# A minibinder interface on thioredoxin reductase

A surface that mixes exposed hydrocarbon with charged groups poses two chemical problems at once. A binder has to cover the nonpolar side chains closely enough to exclude water, while leaving nearby carboxylates and backbone groups with either a partner or access to solvent. The site considered here, on thioredoxin reductase from Bacillota, is of this kind: phenylalanines and methionines lie among acidic residues, on helices, strands and loops. The binder is a 69-residue miniprotein that faces it mainly with two helices.

Target sequence: MTQYDVIIVGGGPAGYTAALYCARAALSTLVLEAMAPGGQMGTTDQIDNYPGFADGVNGFELAMNMQKQAERFGAESTFAQVSSMELTEPEKKIHTEDGNTFTSRAVILALGASPRELGLPEERALRGRGVSYCATCDGMFYKGKTVVVVGGGDTAAADTVFLSKICQKIYLVHRRDTLRASKAYLKPLEACENVEFVWDTVVEEILADSSVTGVRVKNKKTGESREISCDGVFIAVGNVPNTALIAESIKLTSNGYVDAGETTETNLPGVFAAGDVRQKVLRQVVTAVSDGAVASHMAEEYLNRIE

Starting binder sequence: MTEEERKKKRAEMLIEMVEKLLKQGFSTKDLKRIYRYLERMEKTGNYHKKKIKKAIKMVKEEIIKREKQ

Predicted starting complex, target first:
């Protein structure tokens, strides 16, 4: 029904940067965002590592400014939940849950990545009620309380050190007997007096009444189960690229990221992938912004070739 | 700009976002997703208290209205 030169799926820093560049190139441009401008960035309180802001910047504020900047040059944005995409033909079709269909000649996938869940029955229902994926966002709500951190990489180690300065007691639950975290993270972690390591152990159940009251854990080597009383569970087991809707048409790496290099080109003509959704070495606001600019350039060149 | 002025600016941006969302006629399911998003933002303390509560109320009232139909 409505046709654009470029549809951008996702309103994070990659998406709105692509929109800005496409709009300035006089391409009719639509951004589809399921939640709020900025995606994951829009929920971050303080960004200290995006250059140009000497005192840092609030993530939601930055996201809204990026949206407004793109719209000033003619990009359109719409809140819509994408239900499916038809990307293999020259005319690209994006279907939304409200029954709308949007079409374009090019698509930029800026789908991002989400925190990996443990996959437990009440996990999603308890998000915001004791289950968290962001220690720096939520840690202050657990001042003087007991928390569990699940994971064994750099993030789990850093989160544990951060929470050790706030919480009364931290249990670091890890499925092996050694952490994957680098030495830079391990030394501060070892100095924490209020951290208990729970090795060779997985979380089987999150216990709650109206909010988290503890976890049931199982030692993988002995098979023994026990309960750990806690007020919160911080899950730090990595990220999952948001590629479920495109997995059958877009080539993905073994880890589920879009197999697209620095040009952002996917295996499909006219389809590009920018930001955290693609395989890349570093996932930061600045690298997502860079991807968005590159994707817009490549989309413009593609459109010129097929005219 | 003071921290209080920044909190007001951010909360005004949230109200603008909600107004745009409500004009677009989002599904009740989508409105519930936005409601949860706003509740997380309120918990951060980074938004002017009265203004973010207004944004939350706007979405909640529309959800309630639709569930009565």
């Amino acid at each position: 029904m409505t046709q654009y030169d470029v549809i951008i799926v996702g309103g994070g820093p990659a998406g709105y940067t692509a929109a800005l560049y496409c709009a300035r190139a006089a391409l009719s441009t639509l951004v589809l965002e399921a939640m709020a401008p900025g995606g994951q960035m829009g929920t971050t309180d303080q960004i200290d590592n995006y250059p140009g802001f000497a005192d840092g910047v609030n993530g939601f504020e930055l996201a809204m400014n990026m949206q407004k900047q793109a719209e000033r040059f003619g990009a359109e944005s719409t809140f819509a939940q994408v239900s499916s995409m038809e990307l293999t033909e020259p005319e690209k079709k994006i279907h939304t849950e409200d029954g709308n269909t949007f079409t374009s000649r090019a698509v930029i996938l800026a789908l991002g990545a989400s925190p990996r869940e443990l996959g437990l029955p009440e996990e999603r229902a308890l998000r915001g009620r004791g289950v968290s994926y962001c220690a720096t966002c939520d840690g202050m709500f657990y001042k003087g309380k007991t928390v569990v951190v699940v994971g064994g990489g750099d993030t789990a180690a850093a989160d544990t050190v951060f929470l050790s300065k706030i919480c009364q007691k931290i249990y670091l639950v890890h499925r092996r007997d050694t952490l994957r975290a680098s030495k830079a993270y391990l030394k501060p972690l070892e100095a924490c007096e209020n951290v208990e390591f729970v090795w060779d152990t997985v979380v089987e159940e999150i216990l709650a009444d109206s909010s988290v009251t503890g976890v049931r854990v199982k030692n993988k080597k002995t098979g023994e189960s026990r309960e750990i009383s806690c007020d919160g569970v911080f899950i730090a087991v990595g990220n999952v690229p948001n590629t479920a809707l495109i997995a059958e048409s877009i080539k993905l790496t073994s880890n589920g990221y879009v197999d697209a290099g620095e040009t952002t080109e996917t295996n499909l003509p006219g389809v590009f992938a920018a930001g955290d959704v693609r395989q890349k070495v570093l996932r930061q606001v600045v690298t997502a912004v860079s991807d968005g600019a590159v994707a817009s350039h490549m989309a413009e060149e593609y459109l010129n070739r097929i005219e | 700009m003071t921290e209080e002025e920044r909190k007001k600016k951010r909360a005004e941006m949230l109200i603008e976002m909600v107004e745009k969302l409500l004009k677009q006629g989002f599904s009740t399911k989508d409105l519930k997703r936005i409601y949860r998003y706003l509740e997380r933002m309120e918990k951060t303390g980074n938004y002017h208290k009265k203004k973010i509560k207004k944004a939350i109320k706007m979405v909640k009232e529309e959800i309630i209205k639709r569930e009565k139909q």

All structures and effects described here are predictions from a model, and none has been checked by experiment. Each step makes one or more substitutions in the template, meaning the best design so far, and is judged against it.

## Helix 1, helix 2 and the adjoining loops

Step 1 combines F26P, K29P, I34Y and Y47F. In the starting binder, the loop residues F26 and Y47 rest on target F79 and F60, respectively. In helix 2, K29 grazes target E97 and I34 lies against target M35. The set is predicted to be helpful and becomes the template. Neither proline holds a steady contact, Y34 lightly touches target M35, A36 and F79, and F47 stays on F60. Binder M17 also gains contact with target M64. The prolines may stiffen the turn into helix 2, but the gain cannot be assigned to any one substitution.

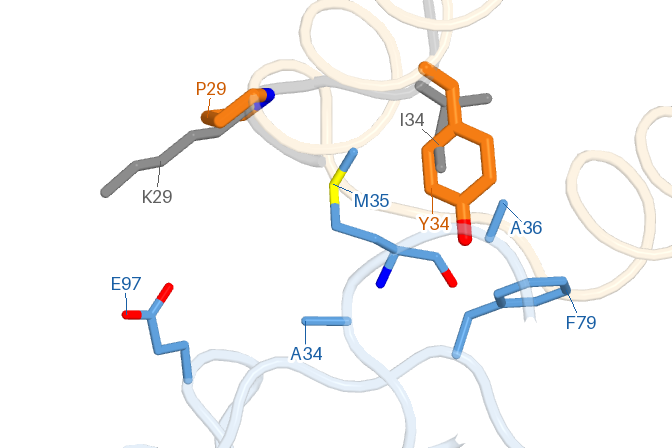
I34Y and K29P near target A34, M35, A36, F79 and E97, with old side chains in gray, new ones in orange and target residues in blue. The close-ups each come from a single predicted structure, whose polar contacts are dashed; the text goes by what most predictions agree on, which may be fewer bonds.

Step 2 reverses two charges on helix 1 with K9E and E16R. K9 only brushes target E61, while E16 forms a salt bridge with target K68. The pair is predicted to be harmless, with no clear gain, so the template stands. Neither new residue engages the target, and binder M13 loses contact with E61. The K68 bridge appears dispensable, perhaps because an exposed ion pair gains little over hydration.

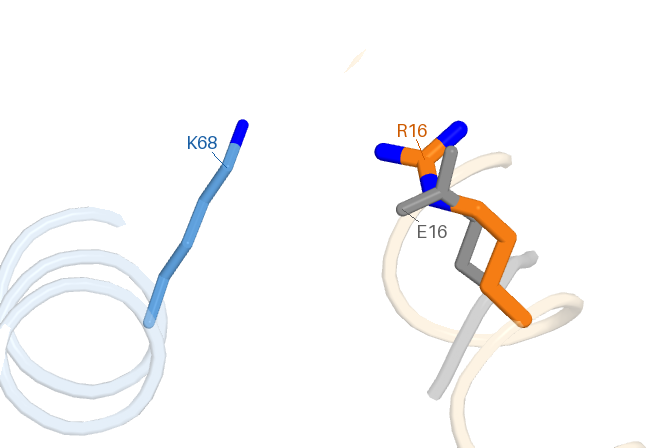
E16R beside target K68.

Step 3 introduces R10V and L14I, also on helix 1. R10 lies along target N58, F60 and E61 and pairs with the E61 carboxylate, and L14 sits on F60. A harmful effect is predicted. V10 still reaches N58 and F60 but not E61, and I14 remains on F60, which binder F47 no longer touches. Loss of the arginine's reach and charge is a plausible cause, although two β-branched residues may also strain the helix.

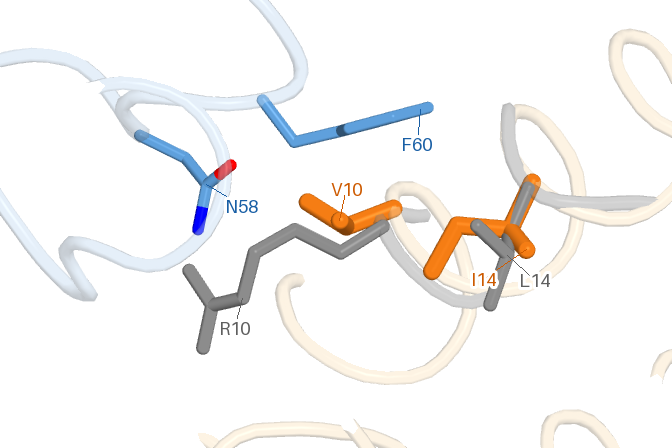
R10V and L14I with target N58 and F60, the old binder overlaid on the new pose.

Step 4 makes the single substitution M17L, at a helix 1 position that contacts target A36 and M64. It is predicted to be advantageous and is carried forward. L17 keeps those contacts and adds target P37 and F79. Leucine is less flexible than methionine and well suited to a helix, so it probably fills this nonpolar hollow at a lower cost in conformational freedom.

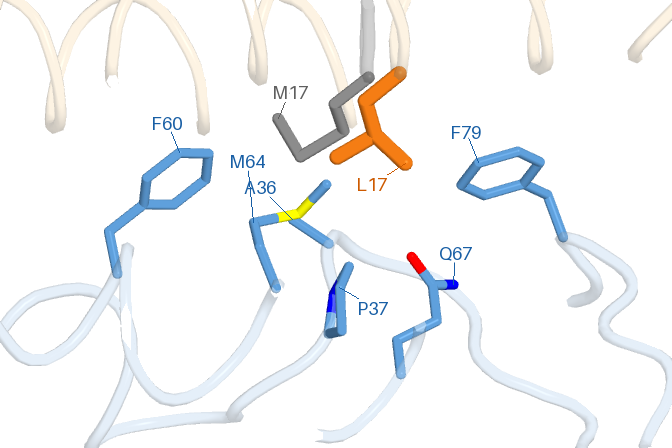
M17L among target A36, P37, F60, M64, Q67 and F79.

## Polar positions and the rim of the site

Step 5 is D30Q, in helix 2, where the aspartate sits close to the like charges of target E97 and D98. The substitution is predicted to be harmful. Q30 makes only glancing contact with target A34, F79 and A80. Elsewhere, binder K9 gains a bridge to E61, but R33, Y34 and N46 lose packing against target Q81, A36 and D45, respectively. The longer side chain may disturb the seating of helix 2 enough to outweigh any relief from repulsion.

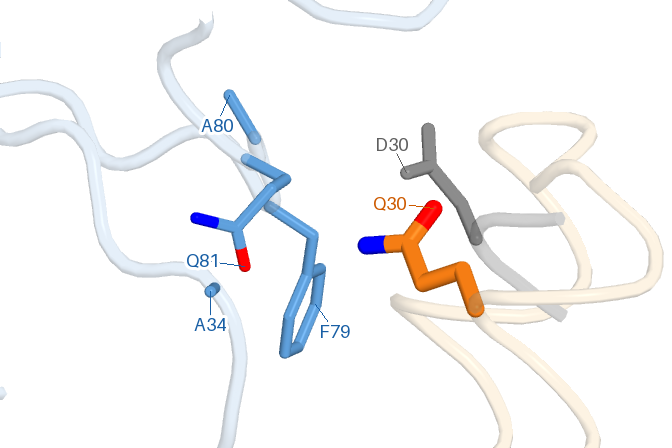
D30Q with target A34, F79, A80 and Q81.

Step 6 pairs R10Y with Q24M. R10 holds its salt bridge with target E61, and Q24, late in helix 1, both packs against target F79 and hydrogen bonds to its backbone. Together they are predicted to be severely damaging. Y10 covers the same residues as arginine but offers E61 only a neutral hydrogen bond, while M24 merely skims target S77, T78 and F79. Binder L17, Y34 and N46 also lose some packing. Weakening polar anchors at both ends of the helix could explain the size of the loss.

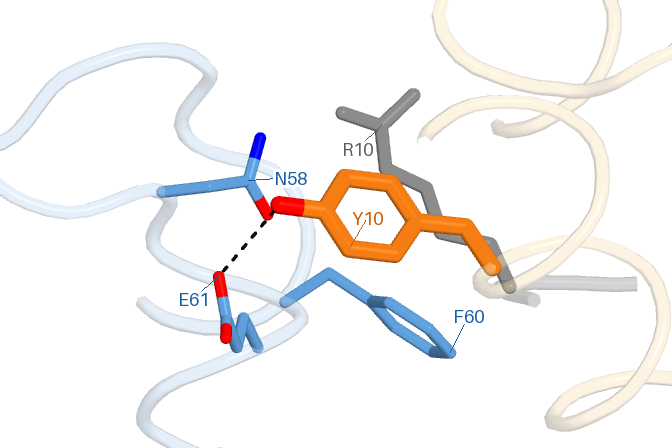
R10Y with target N58, F60 and E61.

Step 7 brings together L14I, L21I, Y34M and K43W. L14 contacts target F60, L21 in helix 1 contacts F79, and Y34 spans M35, A36 and F79. Binder K43, late in helix 2, has no steady partner. The combination is predicted to be tolerated but no better, and is not kept. Both isoleucines retain their phenylalanine contacts, M34 keeps only F79, and W43 reaches target R129. Small gains and losses may cancel. The presence of L14I here also points toward R10V as the likelier problem in step 3.

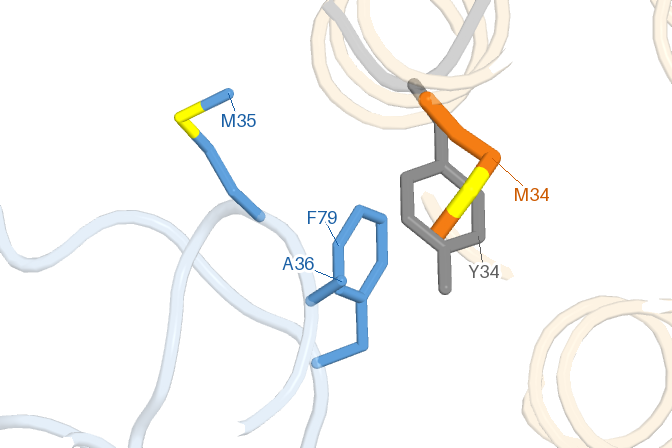
Y34M with target M35, A36 and F79.

In step 8, R10Y is combined with K43D, replacing the arginine that bridges to target E61 and a lysine without a lasting contact. The prediction is that this is harmful. Y10 again hydrogen bonds to E61, D43 lies against target F141, and binder N46 loses its packing on D45. Both substitutions make the binder more negative, which probably suits this acidic site poorly. The milder loss than in step 6 hints that Q24M contributed there.

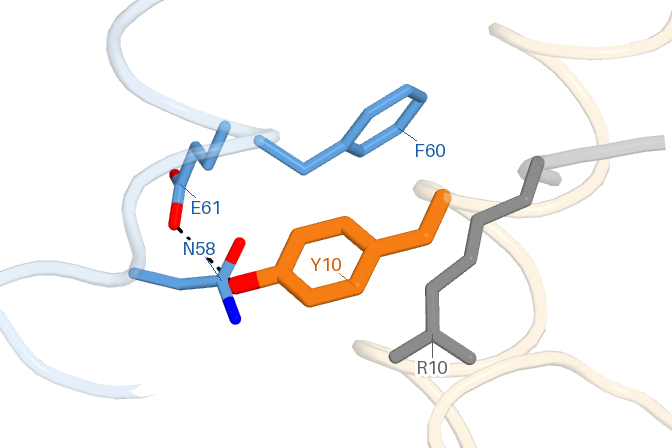
R10Y beside target N58, F60 and E61.

Step 9 consists of L21I and N46M. L21 rests on target F79, and N46, in the loop after helix 2, packs against and hydrogen bonds to target D45. This pair is predicted to be helpful and forms the new template. I21 stays on F79, while M46 gives up the hydrogen bond and lies across target T43 and D45. Binder P26 and D30 now meet F79 as L17 and Q24 stop packing on it. L17 also leaves A36, and R33 gains a hydrogen bond to the backbone of target A34. Broader coverage by methionine may be the benefit, but the two substitutions are not tested singly.

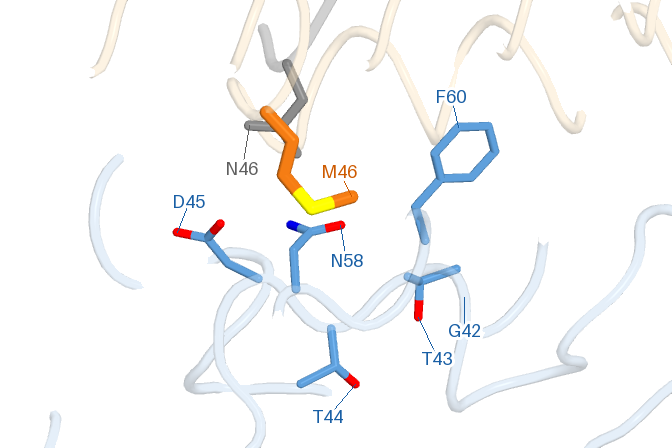
N46M among target G42, T43, T44, D45, N58 and F60.

## The nonpolar center and helix 2

Step 10 combines L17V, D30N, R33L and K43F. L17 contacts target P37 and M64, and D30 touches F79 near the acidic E97 and D98. R33, in helix 2, lies on target A34 and M35 and bonds to the A34 backbone, while K43 grazes G128, R129 and F141. The result is predicted to be damaging. V17 reaches only M64, N30 stays on F79, L33 just brushes Q81, and F43 meets G128. The shorter side chains at 17 and 33 probably leave the center less well covered.

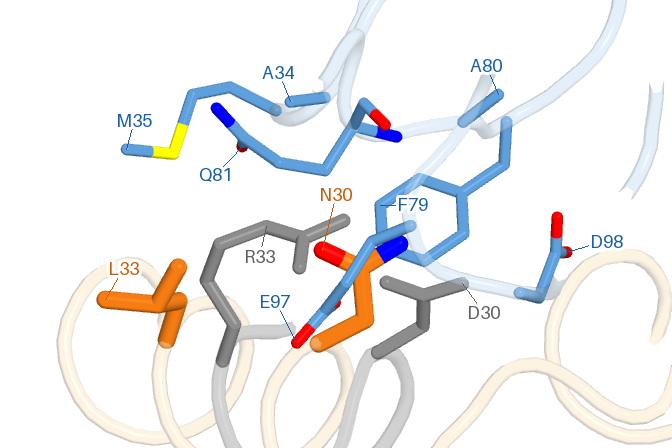
D30N and R33L with target A34, M35, F79, A80, Q81, E97 and D98.

Step 11 introduces M13F, L17D, Q24E and Y34H. M13, on helix 1, covers target F60, E61 and M64, and L17 adjoins it on P37 and M64. Q24 bonds to the F79 backbone, and Y34 lies on M35 and F79. The set is predicted to be very harmful. The model finds no reliable binding arrangement, so new contacts cannot be described. Burying aspartate at a nonpolar position is a likely cause, although glutamate also lacks the hydrogen-bond donor of Q24, and the other substitutions may contribute.

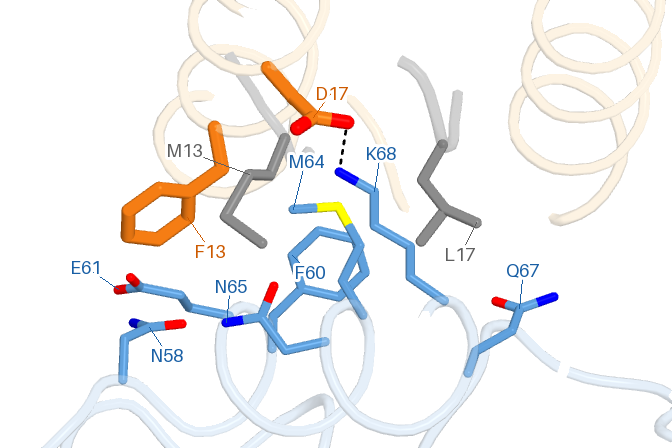
M13F and L17D with target N58, F60, E61, M64, N65, Q67 and K68.

Step 12 is R40I alone, at a helix 2 position that makes only slight contact with target M35. It is predicted to be severely damaging, and the binder's placement becomes uncertain. The arginine's contacts do not explain so large an effect. An influence on the binder's own fold or overall charge is possible.

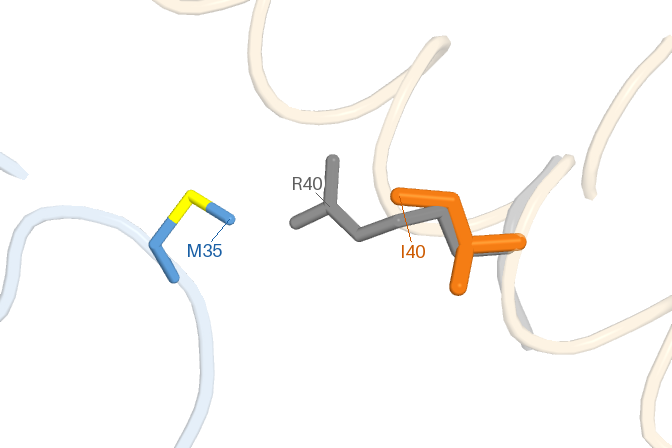
R40I near target M35, with the variant overlaid on the earlier design's pose.

Step 13 makes L14M, where leucine rests on target F60. The exchange is predicted to be harmless, and leucine is retained. M14 packs against the same ring, suggesting that this position needs nonpolar bulk more than one exact shape.

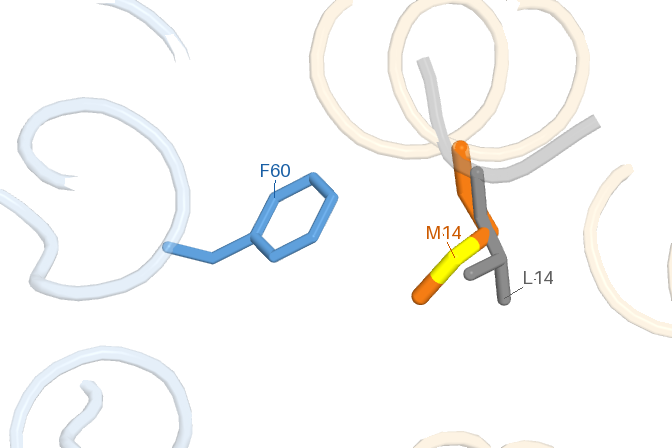
L14M against target F60.

Step 14 pairs K8E with D30G. K8, on helix 1, has no stable target contact, and D30 lies on target F79 beside E97 and D98. The two are predicted to be tolerated without benefit, leaving the template unchanged. E8 stays free of the target, and G30 grazes F79 and E97. Binder R33 exchanges its A34 contacts for a salt bridge with E97, M46 gains F60, and K20 loses its bridge to E71. Aspartate thus seems inessential at 30, yet removing its charge has brought no predicted gain in any variant.

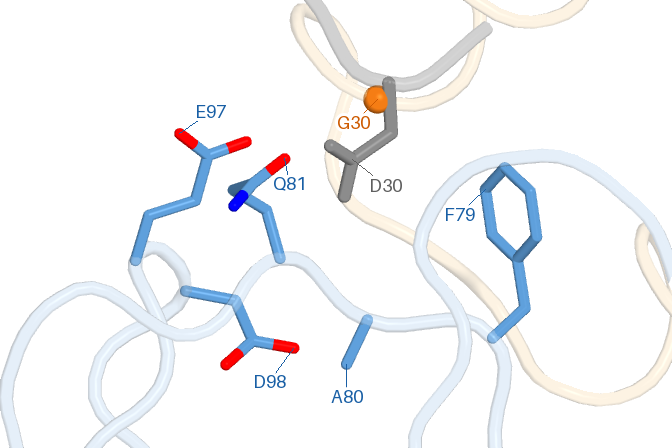
D30G with target F79, A80, Q81, E97 and D98.

## Contacts with target E61 and F79

Step 15 combines R10K, K20R, S27V and Y34K. R10 and K20, both on helix 1, form salt bridges with target E61 and E71, respectively. The loop residue S27 grazes D98, and Y34 packs on M35 and F79. A large harmful effect is predicted. R20 keeps its bridge and adds F79, and V27 meets D98. However, K10 touches only N58, and K34 trades its packing for a hydrogen bond to the target A34 backbone. Binder R6 also loses a bridge to E61, and P26 and D30 leave F79. Positive charge alone appears insufficient at position 10, though the loss may be shared with position 34.

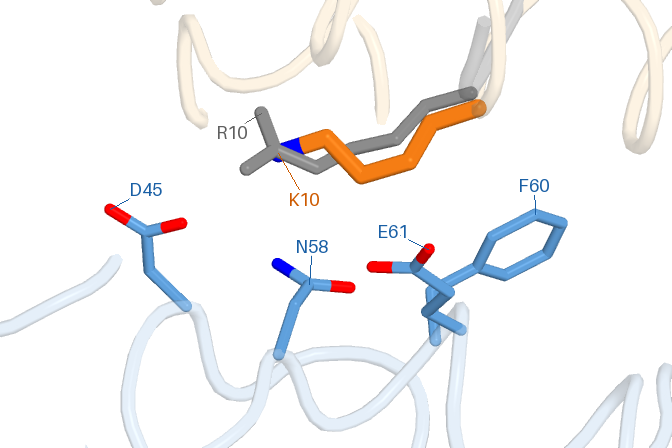
R10K with target D45, N58, F60 and E61.

Step 16 applies R6Q, L14E, Q24K and R33F. R6, early in helix 1, pairs with target E61, and L14 rests on F60. Q24 and R33 bond to the backbones of target F79 and A34, respectively. These substitutions are predicted to be strongly damaging. Q6 hardly reaches E61, E14 places a carboxylate against F60, and K24 bonds to the S77 backbone instead. F33 packs on M35, F79 and Q81, while binder I21 and P26 lose F79. The lost ion pair and the charge on an aromatic surface are both plausible causes.

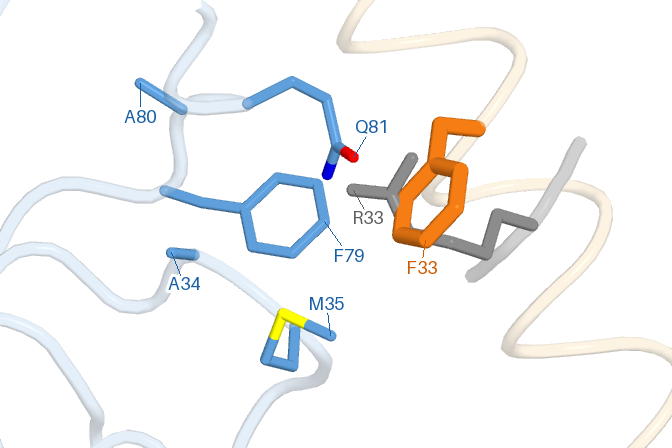
R33F with target A34, M35, F79, A80 and Q81.

Step 17 tests R10Y by itself, replacing the arginine that lies along target N58 and F60 and bridges to E61. It is predicted to be harmful. Y10 preserves the packing and hydrogen bonds to E61, but the R10 salt bridge is gone, and so is that of R6. Together with the valine and lysine variants, this suggests that the position needs both extended packing and a charge that reaches E61.

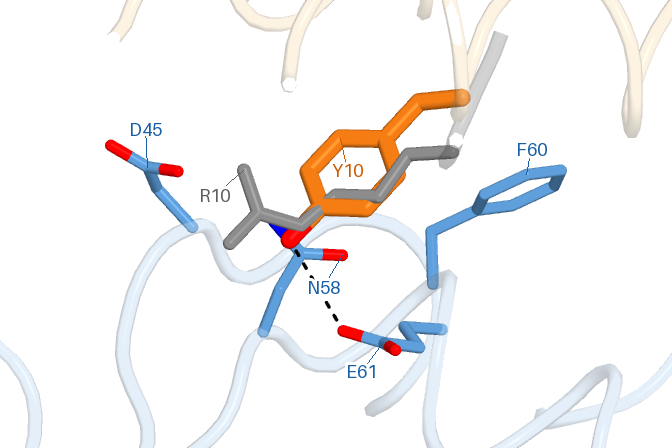
R10Y with target D45, N58, F60 and E61.

## What the target favors

The best design overall is the template from step 9, carrying M17L, L21I, F26P, K29P, I34Y, N46M and Y47F. It is predicted to be far better than the starting binder, and its interface is modelled with confidence.

Final binder sequence: MTEEERKKKRAEMLIELVEKILKQGPSTPDLKRYYRYLERMEKTGMFHKKKIKKAIKMVKEEIIKREKQ

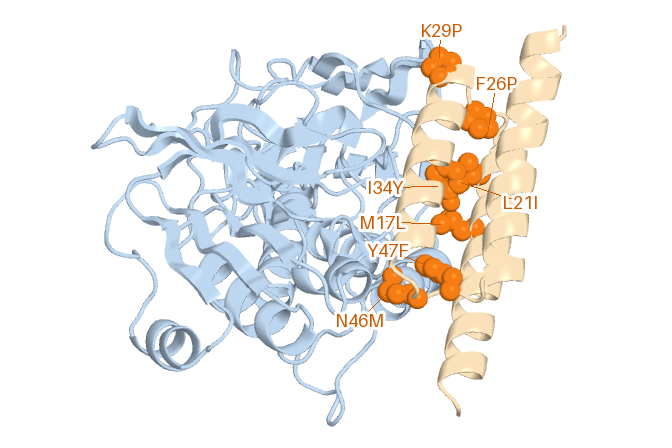
The whole final complex, with the target in pale blue, the binder in pale orange and side chains that differ from the start as orange spheres.

The predictions favor a continuous nonpolar face. Binder M13, L14 and F47 surround target F60, L17 covers P37 and M64, and I21, P26 and Y34 meet F79. Binder Y37 lies on target M35 and A36, and M41 and M46 extend the face to T43. Leucine is preferred to methionine at 17, whereas 14 accepts either.

Around this face, the predictions favor arginine at binder position 10, paired with target E61 alongside R6. Q24 and R33 supply hydrogen bonds to the target backbone, although their support comes only from combined substitutions. The salt bridges from binder E16 and K20 appear less important.

The predictions argue against replacing R10, putting glutamine at 30, or putting isoleucine in place of the seemingly peripheral R40. With less certainty, they also disfavor a shorter side chain at 17 and charged residues at 14, 17 or 34, where the binder lies against the target's nonpolar surface.